Minibinder variants against a DUF4440 domain-containing protein

The target is a DUF4440 domain-containing protein from Bacteroidota.

Target sequence, possibly one domain of the protein: MKKLPFFLLLALVMGNCQPAPQTSEKETMEKAEQEIRQAEEAFAAMAGREGVPAAFIAFAADSAVLNRNNRIIKGKAAIRDYFAQSTLKNVSLQWAPEFVEASASGDMGYTYGPFRFSAVDTAGQKIEAEGLFHTVWKKQPDGQWKFVYD

Starting minibinder: ELARMRRILGVLQREVAEVRRLLPGGNVRPKGLADIEKVLGQFKQKIADFKAANPKDPGERAAMAKDVLFTGDRVARMIEAMHYL

Predicted complex (target, then binder):
């Protein structure tokens, strides 16, 4: 379609109300998607640098939920206790978002992508696993992105 | 020793069965369960081998029991890894 009429319309509307253009909603979604991708990458980077439990607590919203094998773990305290009971050694969890999509309002979105996991057993033998993560992100009142479901 | 090994086997068999029942809602690929079930079978076989050998030398008995228990521990750690994810 003709982009020229859009610019002409913008030039003709001087200080009055105008309908939100479709491009501003798209720009809001794209900005949120970029921010969510950056949050997911920072989450993964922190997990590599400071360990998985610390990263999950740092990036969890106050009411965040983990789903682990159809078990719901709700809230930061329960998430902390869940990881504190782990006996796995030398845990490495690596992931990156393959897909990101944000809401039109730019305050929620979700990601999915591959992850790779390793740890060692008591004999020092490697345990490896892989799969797909799915994370729901919500923009917090302070402007930070936290996951609300993982 | 043997009683402990059998108790651990029973616990792990129940945990694997629960993982199998719940796996469709988990993030880990189905091959992870197959790997766990394989090592669980090895653990069961090693318990049977320990019973059959019934080593009398304390050093040999301790070494064989340690290997059996390490295999059980590996199953437990693999289950924990699935729950972790």
């Amino acid at each position: 379609m003709k982009k020229l009429p859009f610019f002409l319309l913008l030039a003709l509307v001087m200080g009055n109300c105008q309908p939100a253009p479709q491009t501003s909603e798209k720009e809001t979604m794209e900005k949120a998607e970029q921010e969510i991708r950056q949050a997911e990458e920072a989450f993964a980077a922190m997990a590599g640098r400071e360990g998985v439990p610390a990263a999950f607590i740092a990036f969890a919203a106050d009411s965040a939920v983990l789903n682990r094998n159809n078990r719901i773990i709700k809230g930061k305290a329960a998430i902390r206790d869940y990881f504190a009971q782990s006996t796995l050694k030398n845990v490495s969890l690596q992931w990156a978002p393959e897909f990101v999509e944000a809401s039109a309002s730019g305050d929620m979105g979700y990601t999915y992508g591959p992850f790779r996991f390793s740890a060692v057993d008591t004999a020092g033998q490697k345990i490896e696993a892989e799969g797909l993560f799915h994370t729901v992100w919500k923009k917090q009142p302070d402007g930070q992105w936290k996951f609300v479901y993982d | 020793e043997l009683a402990r090994m059998r108790r651990i086997l029973g616990v792990l068999q129940r945990e694997v069965a629960e993982v199998r029942r719940l796996l469709p809602g988990g993030n880990v690929r189905p091959k992870g369960l197959a790997d766990i079930e394989k090592v669980l079978g090895q653990f069961k076989q090693k318990i049977a081998d320990f019973k059959a050998a019934n080593p009398k030398d304390p050093g040999e008995r301790a070494a064989m029991a340690k290997d059996v228990l390490f295999t059980g521990d590996r199953v437990a750690r693999m289950i924990e890894a699935m729950h972790y994810l």

All structures and binding effects described here are computed predictions, and none has been measured.

Trial 1 applies Tyr84Phe to the starting binder, which serves as the baseline, and predicted binding worsens. On the binder's third helix, Tyr84 lies against the target's Val52, Phe83, Ser86, Leu88, Val91 and Phe117, while its backbone hydrogen-bonds to target Arg68. Phenylalanine keeps the ring and drops only the hydroxyl, which suggests that a polar tip suits this mostly hydrophobic site. The variant cannot be placed reliably on the target, so the hydroxyl's role remains unclear.

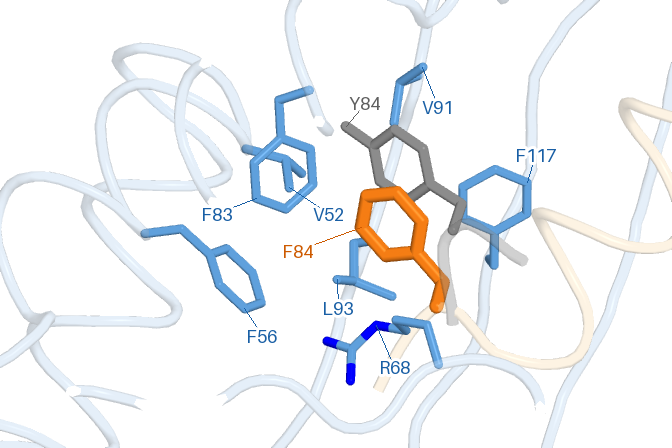
Tyr84Phe near target Val52, Phe83, Val91 and Phe117, with the old side chain gray, the new one orange and target residues blue. The close-ups each come from a single predicted structure, whose polar contacts are dashed; some don't hold up in repeat predictions, and the text doesn't count them.

Trial 2, Leu85Glu, is a predicted loss for binding. Leu85, the binder's C-terminal residue, rests on the target's Leu93, Phe115 and Phe117. The glutamate variant has no dependable bound model, but burying a carboxylate against those nonpolar strand residues would probably be costly.

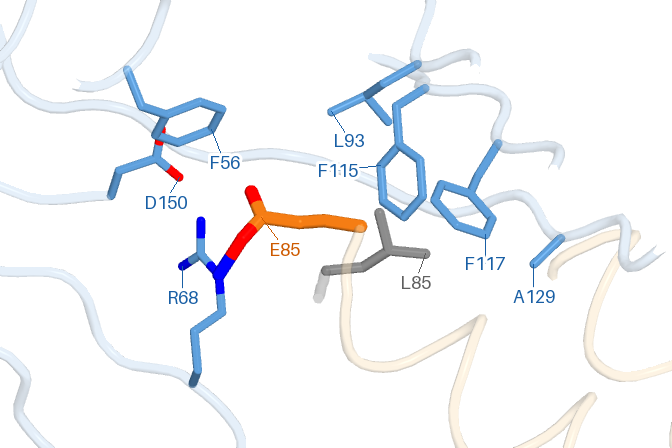
Leu85Glu with target Leu93, Phe115 and Phe117.

Applied to the baseline in trial 3, Tyr84Leu is predicted to disfavor binding. Its binding geometry is unresolved. Leucine is hydrophobic but lacks the length, flat ring and hydroxyl that tyrosine presents to the target around Phe83 and Val91. Together with the phenylalanine result, this implies that hydrophobicity alone is not enough here.

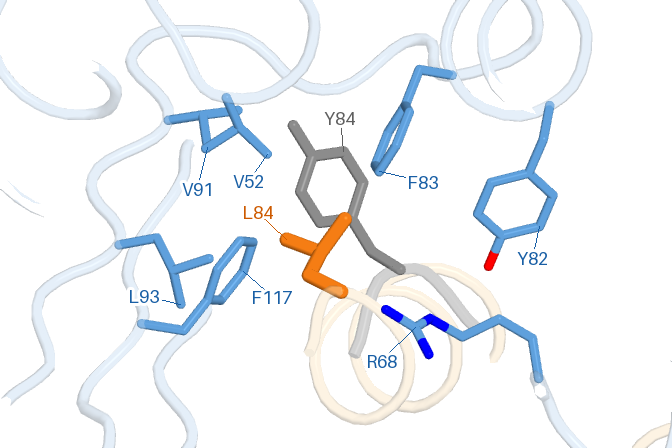
Tyr84Leu with target Val52, Phe83, Val91 and Phe117.

In trial 4, Arg74Ser makes the binder inferior to the baseline in predicted binding. From the third helix, Arg74 forms a salt bridge with target Asp121 and a hydrogen bond to the backbone of target Lys126. Serine is uncharged and probably too short to reach either partner, though no trustworthy model of the complex confirms this.

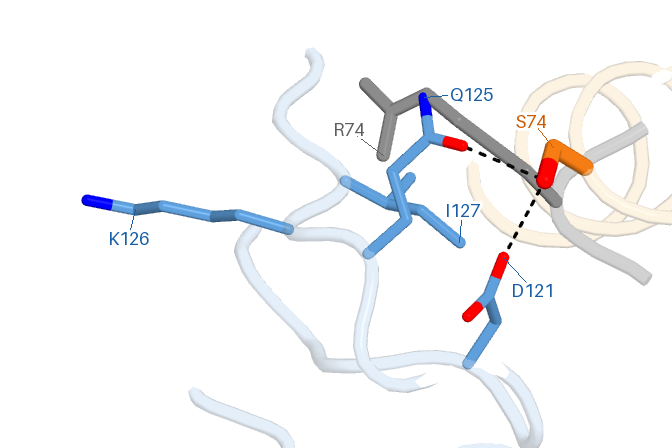
Arg74Ser with target Asp121 and Lys126.

Under Ala81Tyr, in trial 5, the interface is expected to become weaker. Ala81 sets its methyl group, also on the third helix, against target Phe117. The variant's placement is uncertain, but a plausible reading is that the helix runs too close to the target here to admit a large ring.

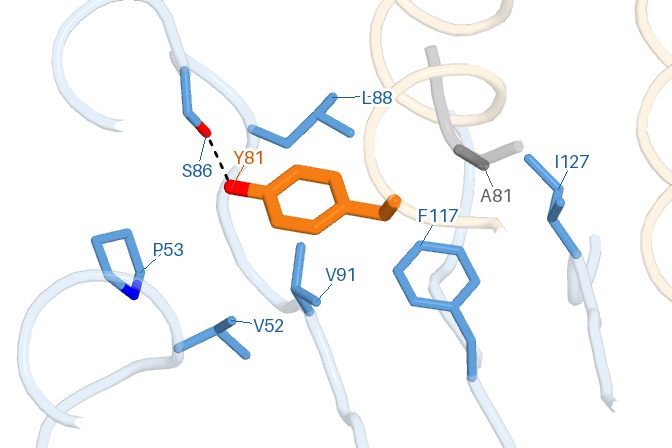
Ala81Tyr with target Leu88, Val91 and Phe117.

If Ala81Lys is made instead, as in trial 6, binding is predicted to be poorer. Again no clear bound arrangement emerges. Lysine brings length and charge to the spot where alanine meets target Phe117. Since two chemically different replacements both do worse, their extra size is a likely common cause.

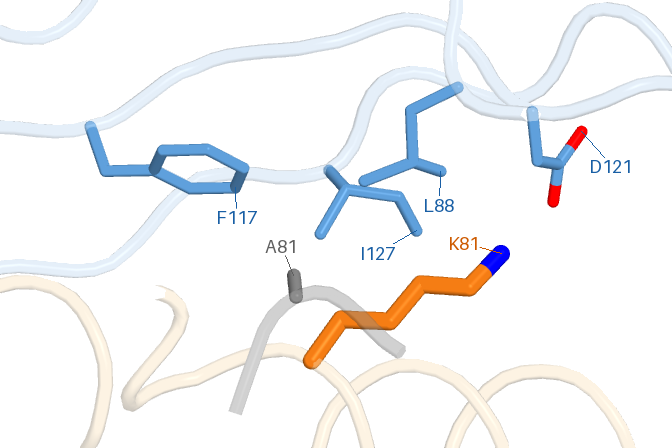
Ala81Lys with target Leu88, Phe117 and Ile127.

Trial 7 concerns Arg77Ile, and modelled binding worsens. Arg77, on the third helix, hydrogen-bonds to target Thr87 and lies along target Leu88, Asp121 and Ile127. Isoleucine cannot make that side-chain bond, and its branch close to the backbone may fit this helical position poorly. With no reliable geometry for the variant, both explanations are tentative.

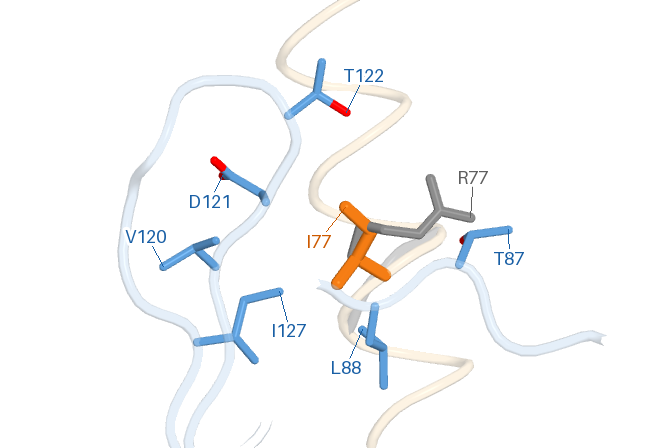
Arg77Ile laid onto the earlier design's pose, with target Thr87, Leu88, Asp121 and Ile127.

In trial 8, Arg29Ser + Arg77Ile amounts to a loss in predicted binding. Arg29 sits in the loop between the binder's first two helices and leans on target Glu130, a contact that the short serine would probably give up. The double variant cannot be positioned with confidence. Because Arg77Ile is unfavorable alone, the result says little about Arg29Ser except that it does not rescue the design.

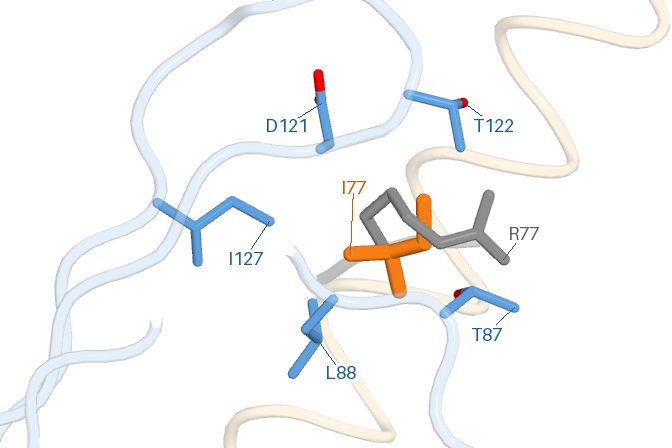
Arg77Ile in the double variant, with target Thr87, Leu88, Asp121 and Ile127.

Applied to the baseline in trial 9, Gly26Ser strongly favors predicted binding. This binder loop position only grazes target Asn69, as glycine or as serine, and elsewhere binder Arg77 loses its contact with target Leu88. The contacts therefore do not explain the gain. Serine is less flexible than glycine and may steady the loop next to binder Asn27, whose backbone pairs with that of target Leu132. Gly26Ser joins the baseline.

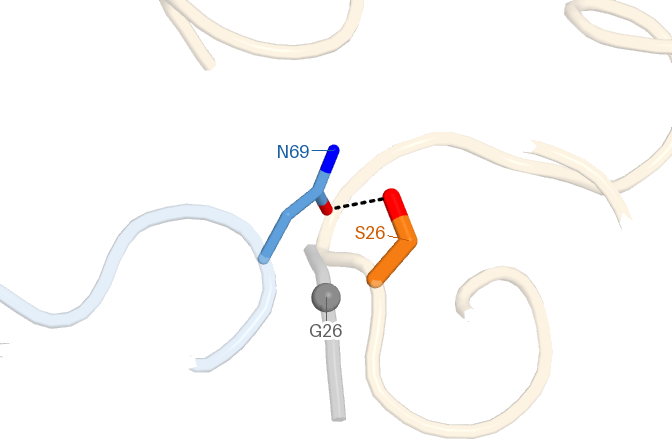
Gly26Ser with target Asn69.

Trial 10 repeats Arg77Ile, now alongside Ser26, and leaves the binder far inferior to the baseline in modelled binding. Here the only steady contact of Arg77 is with target Asp121, and the isoleucine variant again lacks a credible bound structure. This baseline has no hydrogen bond from Arg77 to target Thr87 to lose, so isoleucine's shape looks the more consistent explanation. Arginine stays.

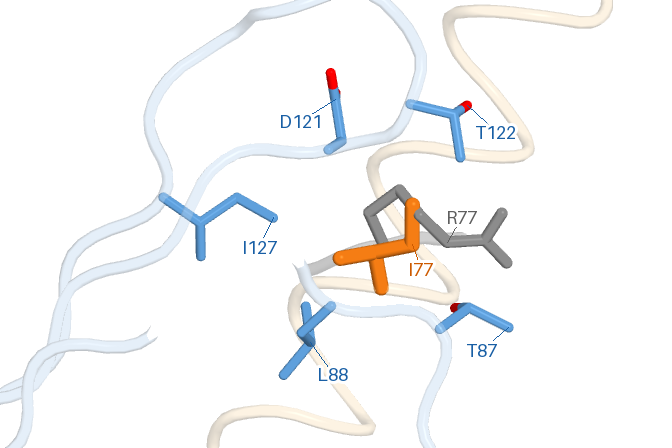
Arg77Ile with target Thr87, Asp121 and Thr122.

Under Met82Val, in trial 11, the computed interface becomes neither clearly stronger nor weaker. This third-helix residue hydrogen-bonds to target Asn69 through its backbone, and valine does the same. A contact that does not use the side chain plausibly explains the tolerance. The baseline keeps methionine.

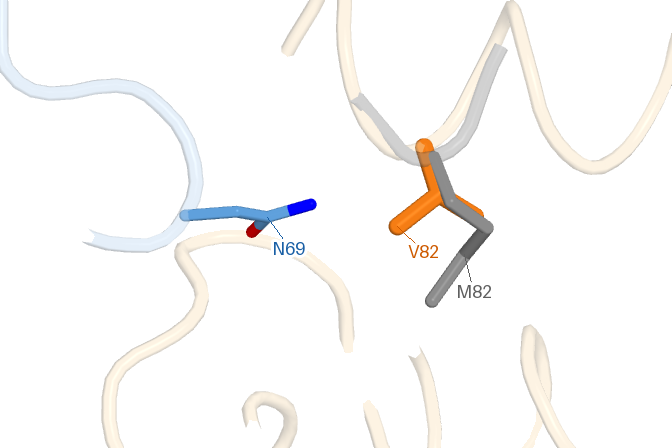
Met82Val with target Asn69.

If Met78Tyr is made, as in trial 12, binding is predicted to be comparable. Both side chains extend from the third helix to rest on target Ile127. The ring seems to supply much the same nonpolar contact as methionine without finding another partner, and the mutation is not kept.

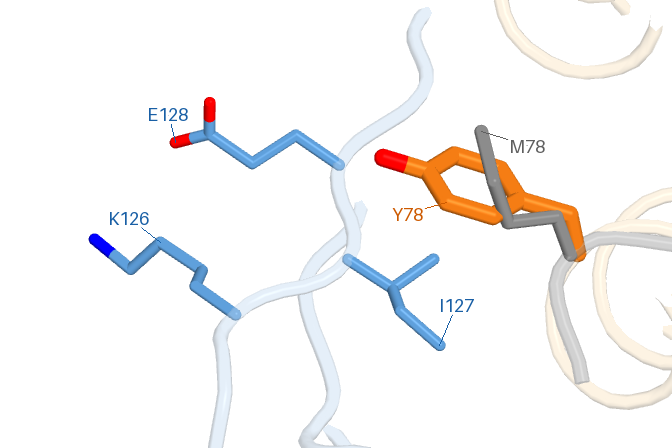
Met78Tyr with target Lys126, Ile127 and Glu128.

Trial 13 introduces Gly32Phe, and predicted binding improves greatly. Gly32, on the binder's second helix, has no lasting contact with the target. Phenylalanine reaches across target Ile127, Glu128 and Ala129, and binder Arg74 also gains a packing contact with target Asp121. The ring probably helps by covering a stretch of strand that glycine cannot reach, and replacing glycine may stabilize the helix too. The baseline now carries Gly26Ser + Gly32Phe.

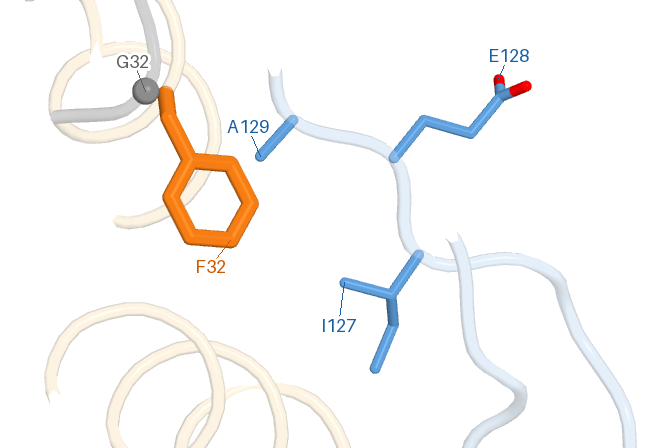
Gly32Phe with target Ile127, Glu128 and Ala129.

Trial 14, Val28Ala, is a large predicted loss for binding. In the binder's loop, Val28 only brushes target Phe115, Ala129, Glu130 and Gly131, and alanine makes no steady contact. The larger changes fall on its neighbors: binder Asn27 loses its contact with target Phe115 and its backbone bond to target Leu132, and binder Arg29 loses its backbone bond to target Glu130. New contacts from the third helix to target Tyr82, Ser86 and Leu88 do not compensate. Valine favors extended backbones, so it may hold the loop in shape for pairing with the target strand. It is retained.

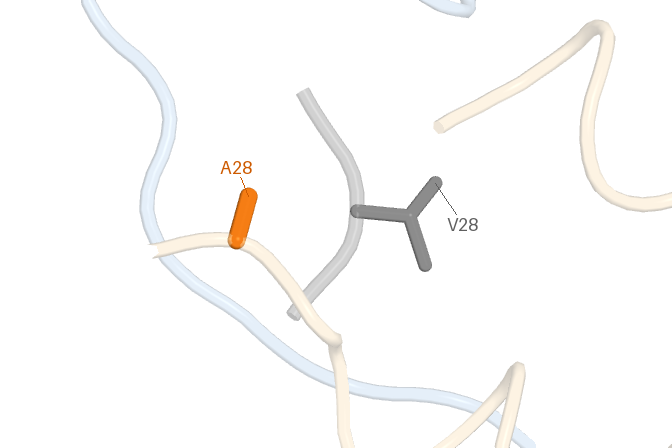
Val28Ala with the old binder laid onto the new pose, and no target residue near enough to be drawn.

Applied to the baseline in trial 15, Asn27Met disfavors modelled binding. The loop keeps its backbone bond to target Leu132, but the side chain leaves target Phe115 and lies along target Leu132, Phe133 and His134. The added hydrophobic contact brings no net benefit, perhaps because the compact asparagine better supports the loop's conformation. Asn27 stays.

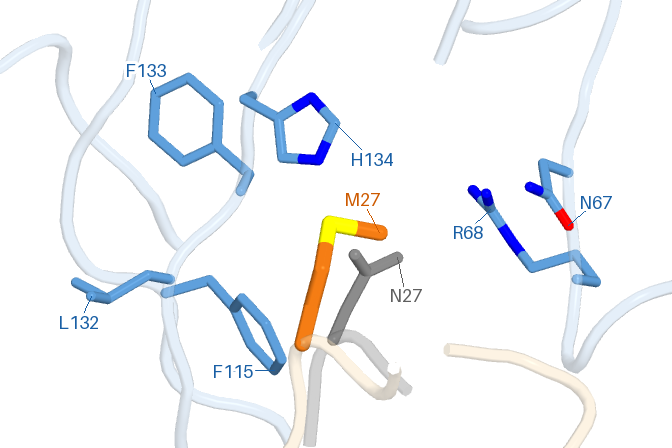
Asn27Met with target Phe115, Leu132, Phe133 and His134.

In trial 16, Phe32His + Leu85Arg is predicted to make the binder far inferior to the baseline. His32 keeps target Ala129 and hydrogen-bonds to the backbone of target Glu130, but gives up target Ile127 and Glu128. Where Leu85 touches target Phe115 and Phe117, Arg85 extends among target Phe56, Leu93, Trp95, Phe115 and Phe133. It forms a salt bridge with target Asp150 but comes close to the like charge of target Arg68. Binder Glu80 and Ala81 also lose contacts with the target loop at Thr87 and Leu88. Reduced strand coverage and a charge in hydrophobic surroundings could both contribute, but their shares cannot be separated. Neither mutation is kept.

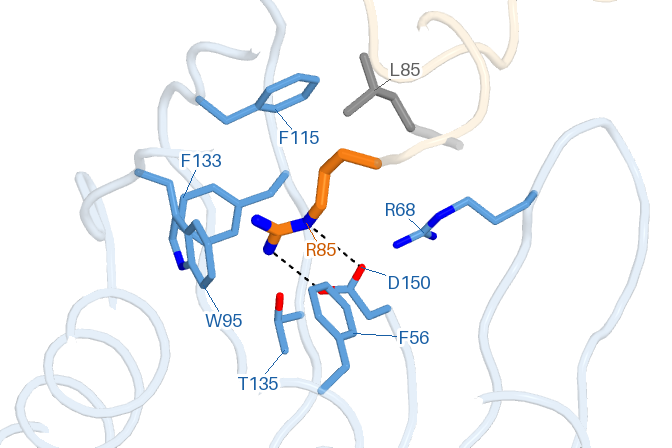
Leu85Arg with target Phe56, Arg68, Trp95, Phe115 and Asp150.

Under Arg77Leu + Met82Phe, in trial 17, the interface is expected to become stronger. Leu77 stays against target Asp121 while giving up the hydrogen bond that arginine makes to target Thr87 in this baseline. Phe82 preserves the backbone bond to target Asn69 and adds packing against that residue. Neither mutation is tested alone, so the gain belongs to the pair. Position 77 evidently can do without a charge in this setting, and leucine, which branches farther from the backbone, may suit the helix better than isoleucine. Both mutations enter the baseline.

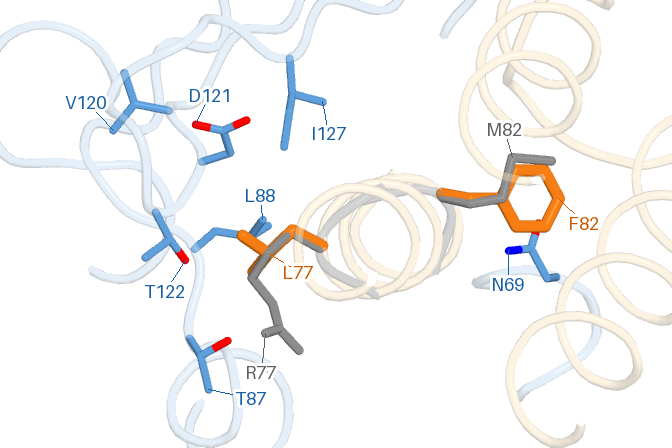
Arg77Leu + Met82Phe with target Asn69, Thr87 and Asp121.

If Glu80Ile + Tyr84Lys is made, as in trial 18, predicted binding is poorer. On the third helix, Glu80 hydrogen-bonds to target Ser86 and Thr87 and to the backbone of target Thr87 and Leu88. Isoleucine still touches the latter two residues but makes none of those bonds. Lys84 keeps the backbone bond to target Arg68 yet leaves tyrosine's hydrophobic site, lying against target Tyr82 and bonding to the backbone of target Tyr82 and Gln85. Binder Leu77 picks up target Leu88 as binder Ala81 loses it, and binder His83 loses its backbone bond to target Tyr82. The missing polar network, the vacated site or both could account for the decline, and the pair is set aside.

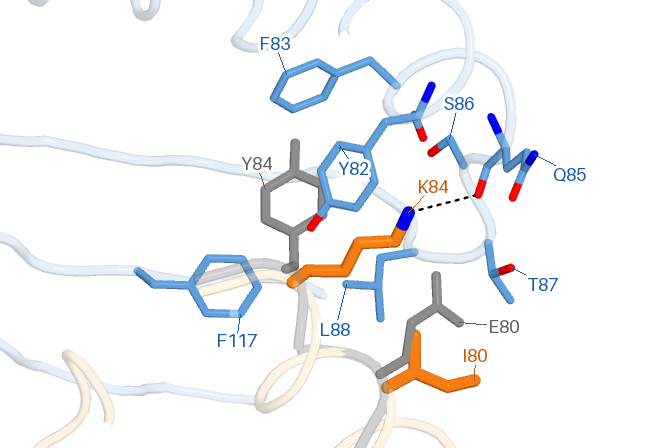
Glu80Ile + Tyr84Lys with target Tyr82, Gln85, Ser86, Thr87 and Leu88.

The best design overall comes from trial 17 and carries Gly26Ser + Gly32Phe + Arg77Leu + Met82Phe. It is predicted to bind far better than the start, and its interface is modelled with confidence.

Final sequence: ELARMRRILGVLQREVAEVRRLLPGSNVRPKFLADIEKVLGQFKQKIADFKAANPKDPGERAAMAKDVLFTGDRVALMIEAFHYL

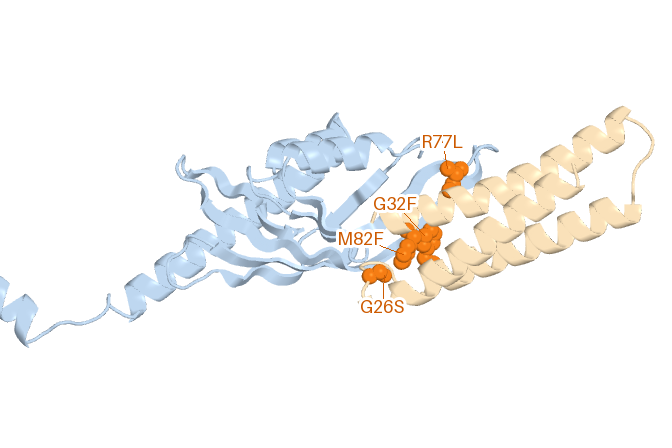
The whole final complex, with the target pale blue, the binder pale orange and the side chains that differ from the start as orange spheres.

The predictions favor a binder that engages this target with both a helix and a loop. On the third helix, they favor tyrosine at 84 for the site around target Phe83 and Val91, a nonpolar leucine at 85 against target Phe115 and Phe117, a small residue at 81, and arginine at 74 opposite target Asp121. Binder Glu80 supplies hydrogen bonds to the target loop from Ser86 to Leu88, although its contribution is not isolated. Leucine at 77 and phenylalanine at 82 are favored as a pair, while tyrosine at 78 and valine at 82 are each tolerated.

In and beside the binder's loop, the predictions favor serine at 26, asparagine at 27 and valine at 28, with the backbone paired to target Glu130 and Leu132, and phenylalanine at 32 over target Ile127 to Ala129. Positions 26 and 28 have large computed effects despite scarcely meeting the target. The predictions argue against trimming the side chains at 28 or 74, enlarging 81, placing isoleucine at 77 or methionine at 27, putting a charge at 85, and exchanging Tyr84 for a purely hydrophobic residue.